Designing a nanobody against archaeal translation elongation factor IF5A

This site asks a binder to cover greasy side chains that lie among acidic and polar ones, on a surface built mostly of β-strands. Burying the hydrophobic groups can be favorable, but any charge or backbone group that loses its water in the process needs a new partner. The target was an archaeal protein containing the C-terminal domain of translation elongation factor IF5A, and the binder was a 118-residue nanobody. All structures and binding outcomes here were computed, and none was measured.

Target sequence: MKRSIVSPVDANIDVPIIEKRNGQIISINNNMLQLMDLETFEVFETDSIEEDAKAKVKQGAQVEYWRVLGRNRVMRVKEQ

Starting nanobody: QVQLVESGGGLVQAGGSLRLSCAASGSISILLVMGWYRQAPGKERELVAAITLSSGLTYYADSVKGRFTISRDNAKNTVYLQMNSLKPEDTAVYYCAAKDSIRNYKYWGQGTQVTVSS

Predicted starting complex, target first:
Amino acid sequence: MKRSIVSPVDANIDVPIIEKRNGQIISINNNMLQLMDLETFEVFETDSIEEDAKAKVKQGAQVEYWRVLGRNRVMRVKEQ
Amino acid sequence: QVQLVESGGGLVQAGGSLRLSCAASGSISILLVMGWYRQAPGKERELVAAITLSSGLTYYADSVKGRFTISRDNAKNTVYLQMNSLKPEDTAVYYCAAKDSIRNYKYWGQGTQVTVSS
């Protein structure tokens, strides 16, 4: 699995590390997604979903999510 | 509080099949997902397949899709990995793993060796 680090243009400011990770949606309850990380097997919940991804989330879908300071946000649904 | 007992590993010729079993005991009602990792010598441990215990949703690594099948028997609290069309690169120690709902603990079996000869 691959992780990417993104820095803003001003290198004098501490920038939190963005981990780009892959997961699978294992359940959806109202607005809350339950994800399983495809490398670590970690299971967690999030309702933070990028607007363009919201219509595509469904149980079983694989997603790219970003982890920033312990918070997880679904960025896109991967085509399979 | 959860014990995972693996069986079914062994030596098999390329193209052959093996079925791994992982029986869970203890506080198993808290488990969300079970699966299989493998680790070949000198390589990182990788998730091979997983199954959710309530819904039966499955995951497979790209390297095993179409050849491996994970399934469950909830009456026996057992998860199976049917491995078909085995290749020498499938040679590894296979570990059963489970994740609970309470503290996100990951439970491991002791591993079972699978060796695929050419």

Residues are numbered sequentially along each chain, with no antibody numbering scheme. In the starting model, all three CDRs and part of the framework met the target. The target's I26, M36, L38, F41 and V43 supplied the hydrophobic surface, with D37, E39 and E42 nearby. Each round made one mutation in the best design so far, initially the starting nanobody.

Round 1 tested Y59E in CDR2, where the binder's tyrosine packed against the target's L38. For binding to the target, Y59E was predicted to be detrimental. The variant had no reliable pose from which to read contacts. Losing the aromatic ring probably removed useful cover from L38, and the mutation was dropped.

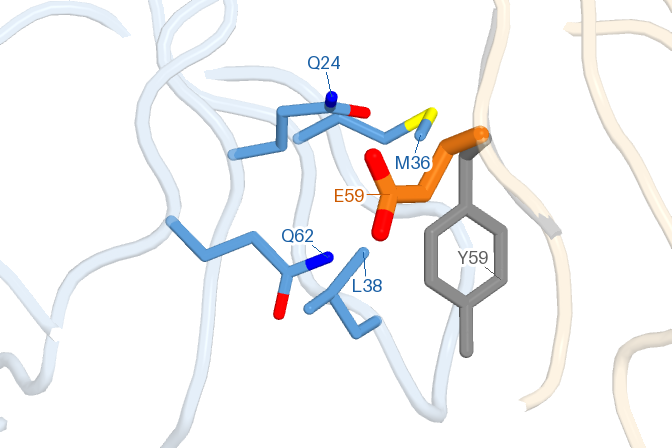
Y59E overlaid on the earlier pose near the target's Q24, M36, L38 and Q62, with the old side chain gray, the new one orange and target residues blue. Only one of the repeated predictions is pictured each time, with dashes for its possible hydrogen bonds; the discussion ignores those that don't recur across predictions.

Round 2 tried T58H, also in CDR2, at a threonine that made a backbone hydrogen bond with the target's Q24. The variant's predicted affinity was lower than that of the starting design, which remained the best. Its position on the target was uncertain. Histidine can make the same backbone bonds, so the contacts did not explain the loss, though the β-branched threonine may have helped hold the local strand in shape.

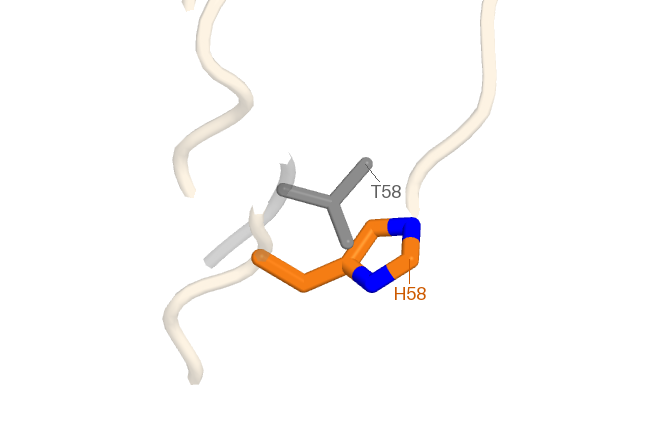
T58H in close-up, with no target residue near enough to be drawn.

Round 3 made K99R in CDR3. The lysine lay against the target's F41, E42 and V43. With K99R in the binder, binding was expected to improve greatly. The arginine still packed on F41 and E42, gave up V43, and added hydrogen bonds to the backbone of the target's T40 and F41. Both residues are positive, so the gain probably came from the flat guanidinium group, which can donate hydrogen bonds to several carbonyls at once. K99R was carried forward.

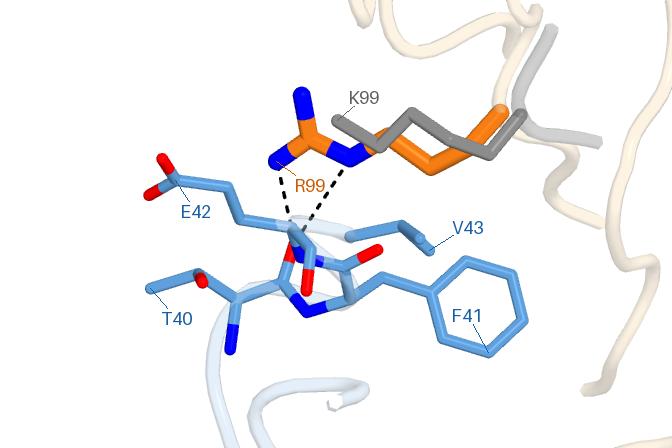
K99R beside the target's T40, F41, E42 and V43.

Round 4 introduced G35I in CDR1, where the glycine only grazed the target's F41. The computed consequence for complex formation was a large loss. The isoleucine did pack on F41, and the binder's T52 and Y59 gained contacts with the target's M36 and F41, respectively. However, the framework residue Y37 lost both its packing on F41 and its hydrogen bond to the target's E39 backbone, while the binder's L47 came off the target's L38. The added bulk apparently took up room that F41 needed and disturbed the framework contacts, so the glycine stayed.

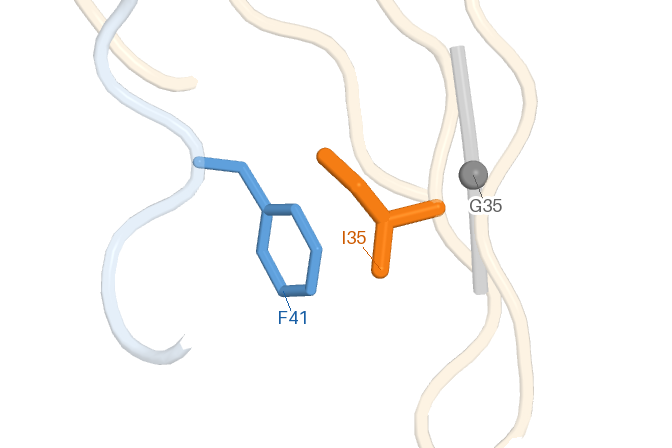
G35I next to the target's F41.

Round 5 tested L32F in CDR1, replacing a leucine that rested on the target's V43. In our computational screen, L32F was predicted to weaken binding greatly, and it was discarded. No dependable pose emerged. Phenylalanine is hydrophobic like leucine, so its larger, more rigid shape was the likelier problem.

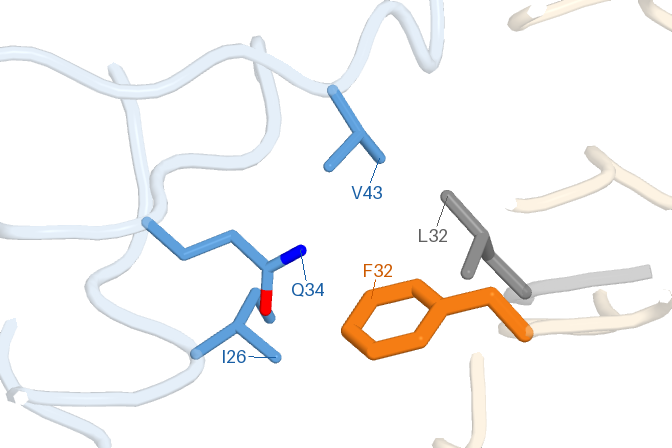
L32F with the target's I26, Q34 and V43.

Round 6 tried R99L. The binder's arginine hydrogen-bonded to the backbone of the target's T40 and F41 and packed on F41 and E42. For binding, R99L was predicted to be strongly detrimental. The leucine packed on the target's F41 and V43, and the binder's K106 gained a contact with F41, but the two backbone hydrogen bonds were gone. Hydrophobic contact seemed a poor substitute for those bonds and the positive charge, and arginine was retained.

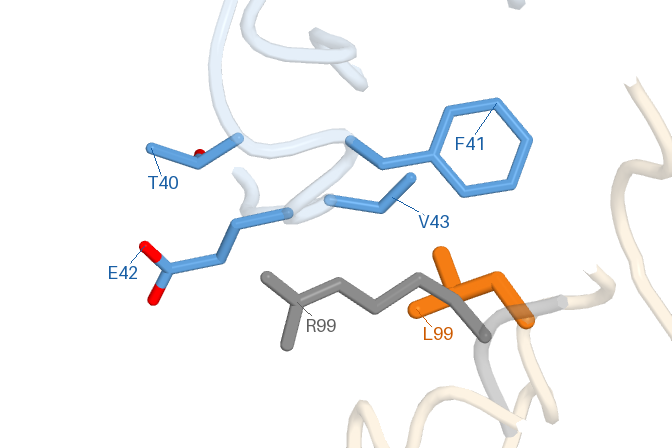
R99L alongside the target's T40, F41, E42 and V43.

Round 7 made A98T in CDR3, at an alanine that only brushed the target's F41. The variant's modelled affinity was about the same as that of the best design so far. The threonine made equally little contact with F41, and a new contact between the binder's L57 and the target's Q24 brought no evident benefit. Position 98 seemed peripheral enough to tolerate a small change, but the mutation was not adopted.

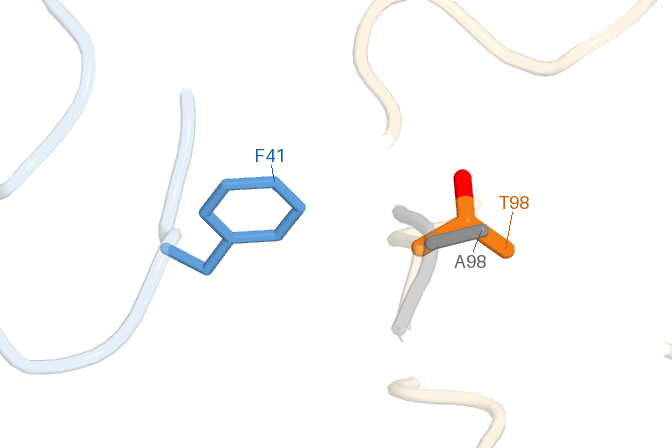
A98T near the target's F41.

Round 8 introduced T52V in CDR2, where the threonine packed against the target's I26. With this mutation, binding was expected to improve. The valine packed on the same residue. It has nearly the same shape as threonine, with a methyl in place of the hydroxyl, so it probably matched the isoleucine better and avoided the cost of partly burying a polar group. The design carrying K99R and T52V became the best so far.

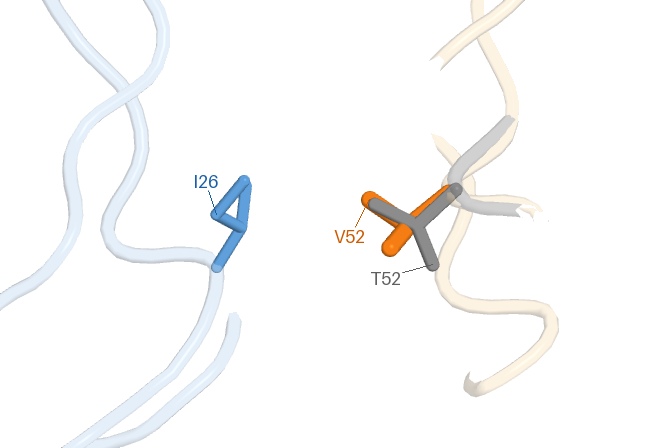
T52V against the target's I26.

Round 9 tested L32F in this new background, where the binder's leucine still touched the target's V43. The predicted effect on complex formation was a large loss. This time there was a pose to inspect, with the phenylalanine against the target's I26, Q34 and V43. Those wider contacts did not account for the result, although a ring crowded into a space suited to leucine would fit both L32F rounds. Leucine was kept.

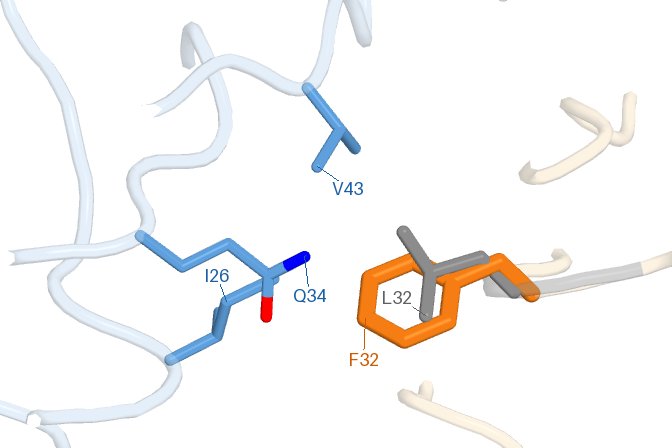
L32F in the T52V background, with the target's I26, Q34 and V43.

Round 10 tried R99Y, replacing the arginine that bonded to the target's T40 and F41 backbone and lay against F41 and E42. The screen predicted much weaker binding, and the variant was set aside. The tyrosine packed on the target's F41, E42 and V43 and hydrogen-bonded to the V43 backbone, while the binder's V33 lost its contact with V43. A hydrogen bond at a different spot apparently could not replace the arginine's pair and its charge.

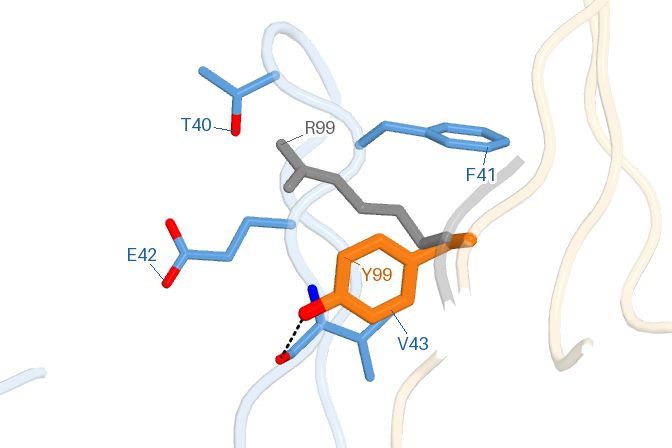
R99Y with the target's T40, F41, E42 and V43.

Round 11 made L57F in CDR2, where the leucine packed on the target's I26 and G60. For binding to the target, L57F was computed to be highly detrimental, and it was not kept. The variant could not be placed with confidence. Contact with a glycine means a close approach to the target's main chain, which may have left little room for a rigid ring.

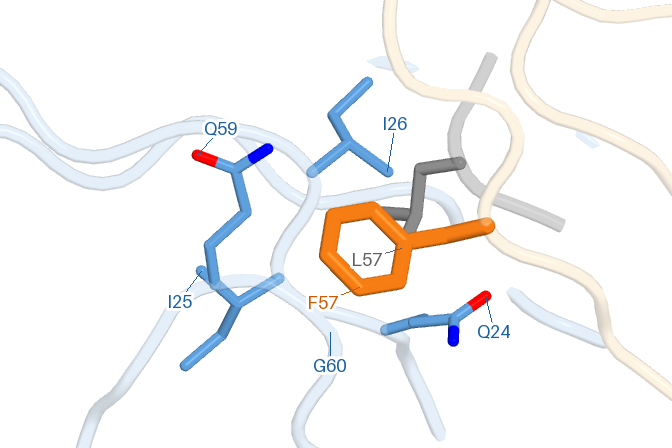
L57F among the target's Q24, I25, I26, Q59 and G60.

Round 12 introduced Y59L. By this stage the binder's tyrosine touched the target's Q62 as well as L38. The variant's predicted affinity was far lower than that of the best design so far, and its pose was unresolved. Since both glutamate and leucine had fared poorly here, the position probably needed more than a neutral or greasy side chain. The tyrosine, whose reach and flat ring may have let it span both target residues, stayed.

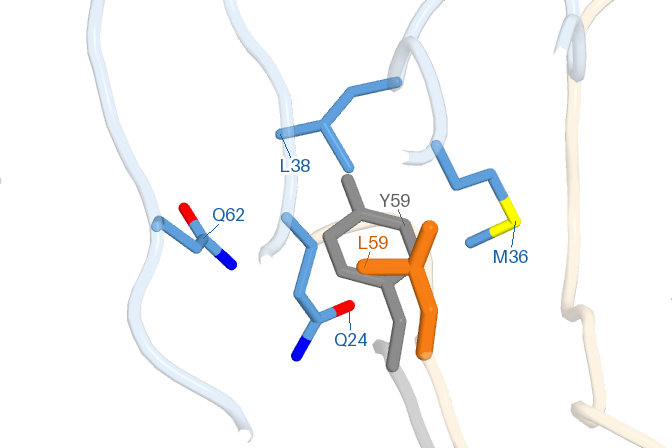
Y59L near the target's Q24, M36, L38 and Q62.

Round 13 tested N104K in CDR3. The asparagine packed on the target's E42 and V43 and hydrogen-bonded to the V43 backbone. With lysine in its place, binding was expected to weaken. The lysine made no lasting contact with the target, even with the acidic E42 nearby. A short amide positioned against the backbone seemed more useful than a flexible positive charge, and the mutation was dropped.

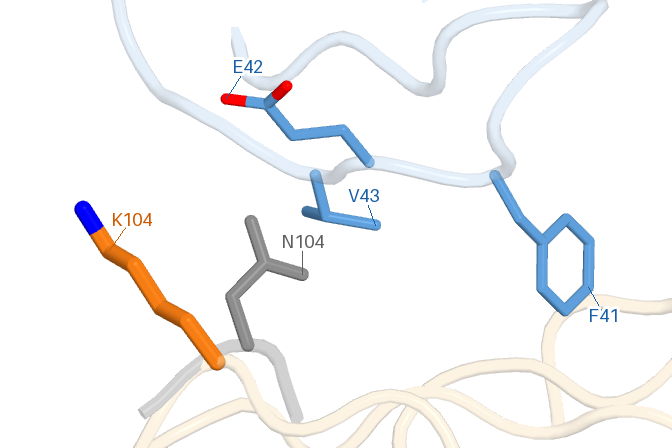
N104K with the target's F41, E42 and V43.

Round 14 tried R99E, reversing the charge of the residue that packed on the target's F41 and E42 and bonded to the T40 and F41 backbone. The computed result for the complex was a large loss, so arginine remained. The pose shifted, with the glutamate packing on F41 and E42 and hydrogen-bonding to the target's V43 backbone, and the binder's V33 no longer touched V43. A carboxylate cannot donate hydrogen bonds to carbonyls, and it was probably also unwelcome beside E42.

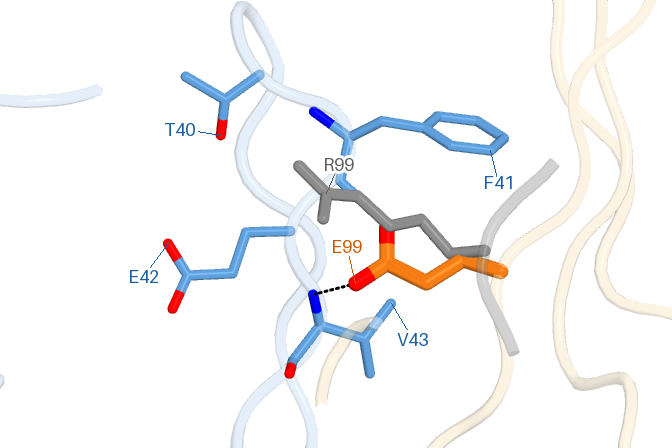
R99E beside the target's T40, F41, E42 and V43.

Round 15 made R99D, putting a shorter acid in place of the arginine and its contacts with the target's T40, F41 and E42. In the screen, R99D was predicted to weaken binding greatly, and it was rejected. The nanobody took a different pose, in which the aspartate packed on the target's P16 and I17 and hydrogen-bonded to the backbone of I17 and I18. This more likely reflected loss of the original fit than a useful second site. None of the residues tried at position 99 had matched arginine.

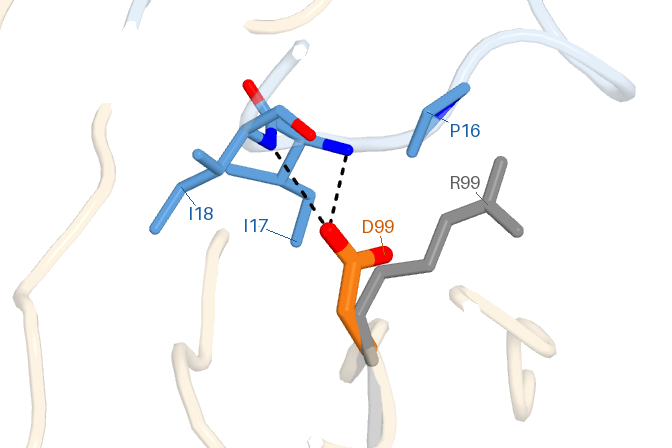
R99D with the target's P16, I17 and I18, the earlier binder overlaid on the variant's pose.

Round 16 introduced A50K in CDR2, where the alanine packed on the target's M36 and F41. For binding, A50K was predicted to be strongly detrimental, and the alanine was kept. There was no trustworthy pose. A long, charged side chain would probably be both crowded and poorly solvated against these two hydrophobic residues.

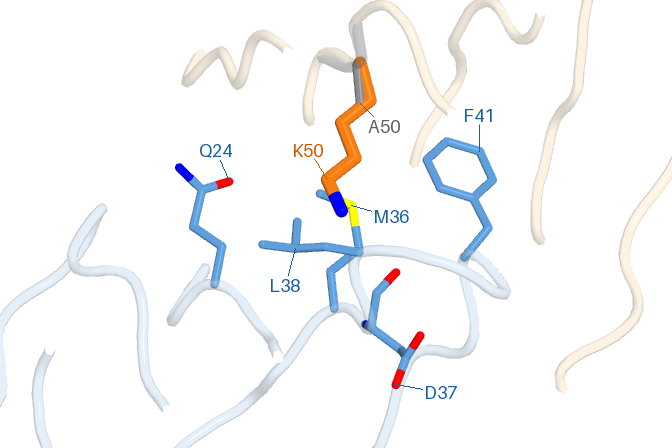
A50K overlaid on the earlier pose near the target's Q24, M36, D37, L38 and F41.

The best design overall was the one from round 8, carrying K99R and T52V. It was predicted to bind far better than the starting nanobody, although confidence in its modelled interface was only moderate.

Final sequence: QVQLVESGGGLVQAGGSLRLSCAASGSISILLVMGWYRQAPGKERELVAAIVLSSGLTYYADSVKGRFTISRDNAKNTVYLQMNSLKPEDTAVYYCAARDSIRNYKYWGQGTQVTVSS

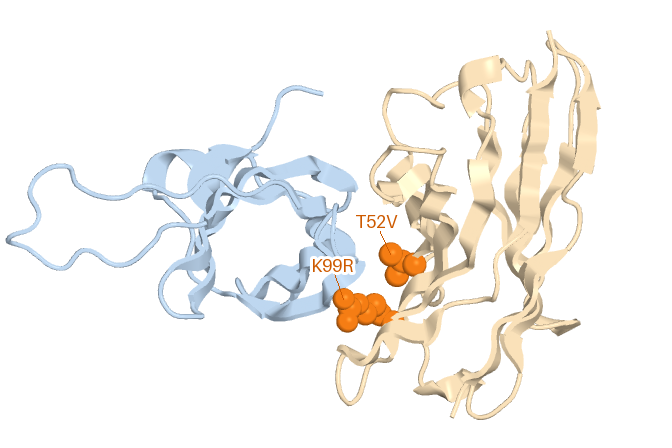
The whole final complex, with the target pale blue, the binder pale orange and the side chains of V52 and R99 as orange spheres.

The predictions favored a binder built around the target's F41, enclosed by the binder's V33, Y37, L47, A50, A97 and R99, with small residues at 35 and 50 to leave it room. They also favored hydrogen bonds to the neighboring target backbone, from the binder's Y37 to E39, R99 to T40 and F41, K106 to T40, and N104 to V43. Arginine at 99 gave the largest predicted gain, and asparagine was preferred to lysine at 104. Around this center, the models preferred aliphatic side chains, with valine at 52 and leucine at 57 on the target's I26 and leucine at 32 on its V43. Tyrosine at 59 was favored over the target's L38 and Q62, as was threonine at 58 by its Q24.

The changes to avoid, by these predictions, were phenylalanine at 32 or 57, bulk at 35, histidine at 58, and replacement of Y59 or R99. Adding lysine at 50 or 104 was also disfavored, despite the site's acidic residues. Extra contacts did not by themselves improve predicted binding, and both gains came from conservative mutations that refined an existing contact.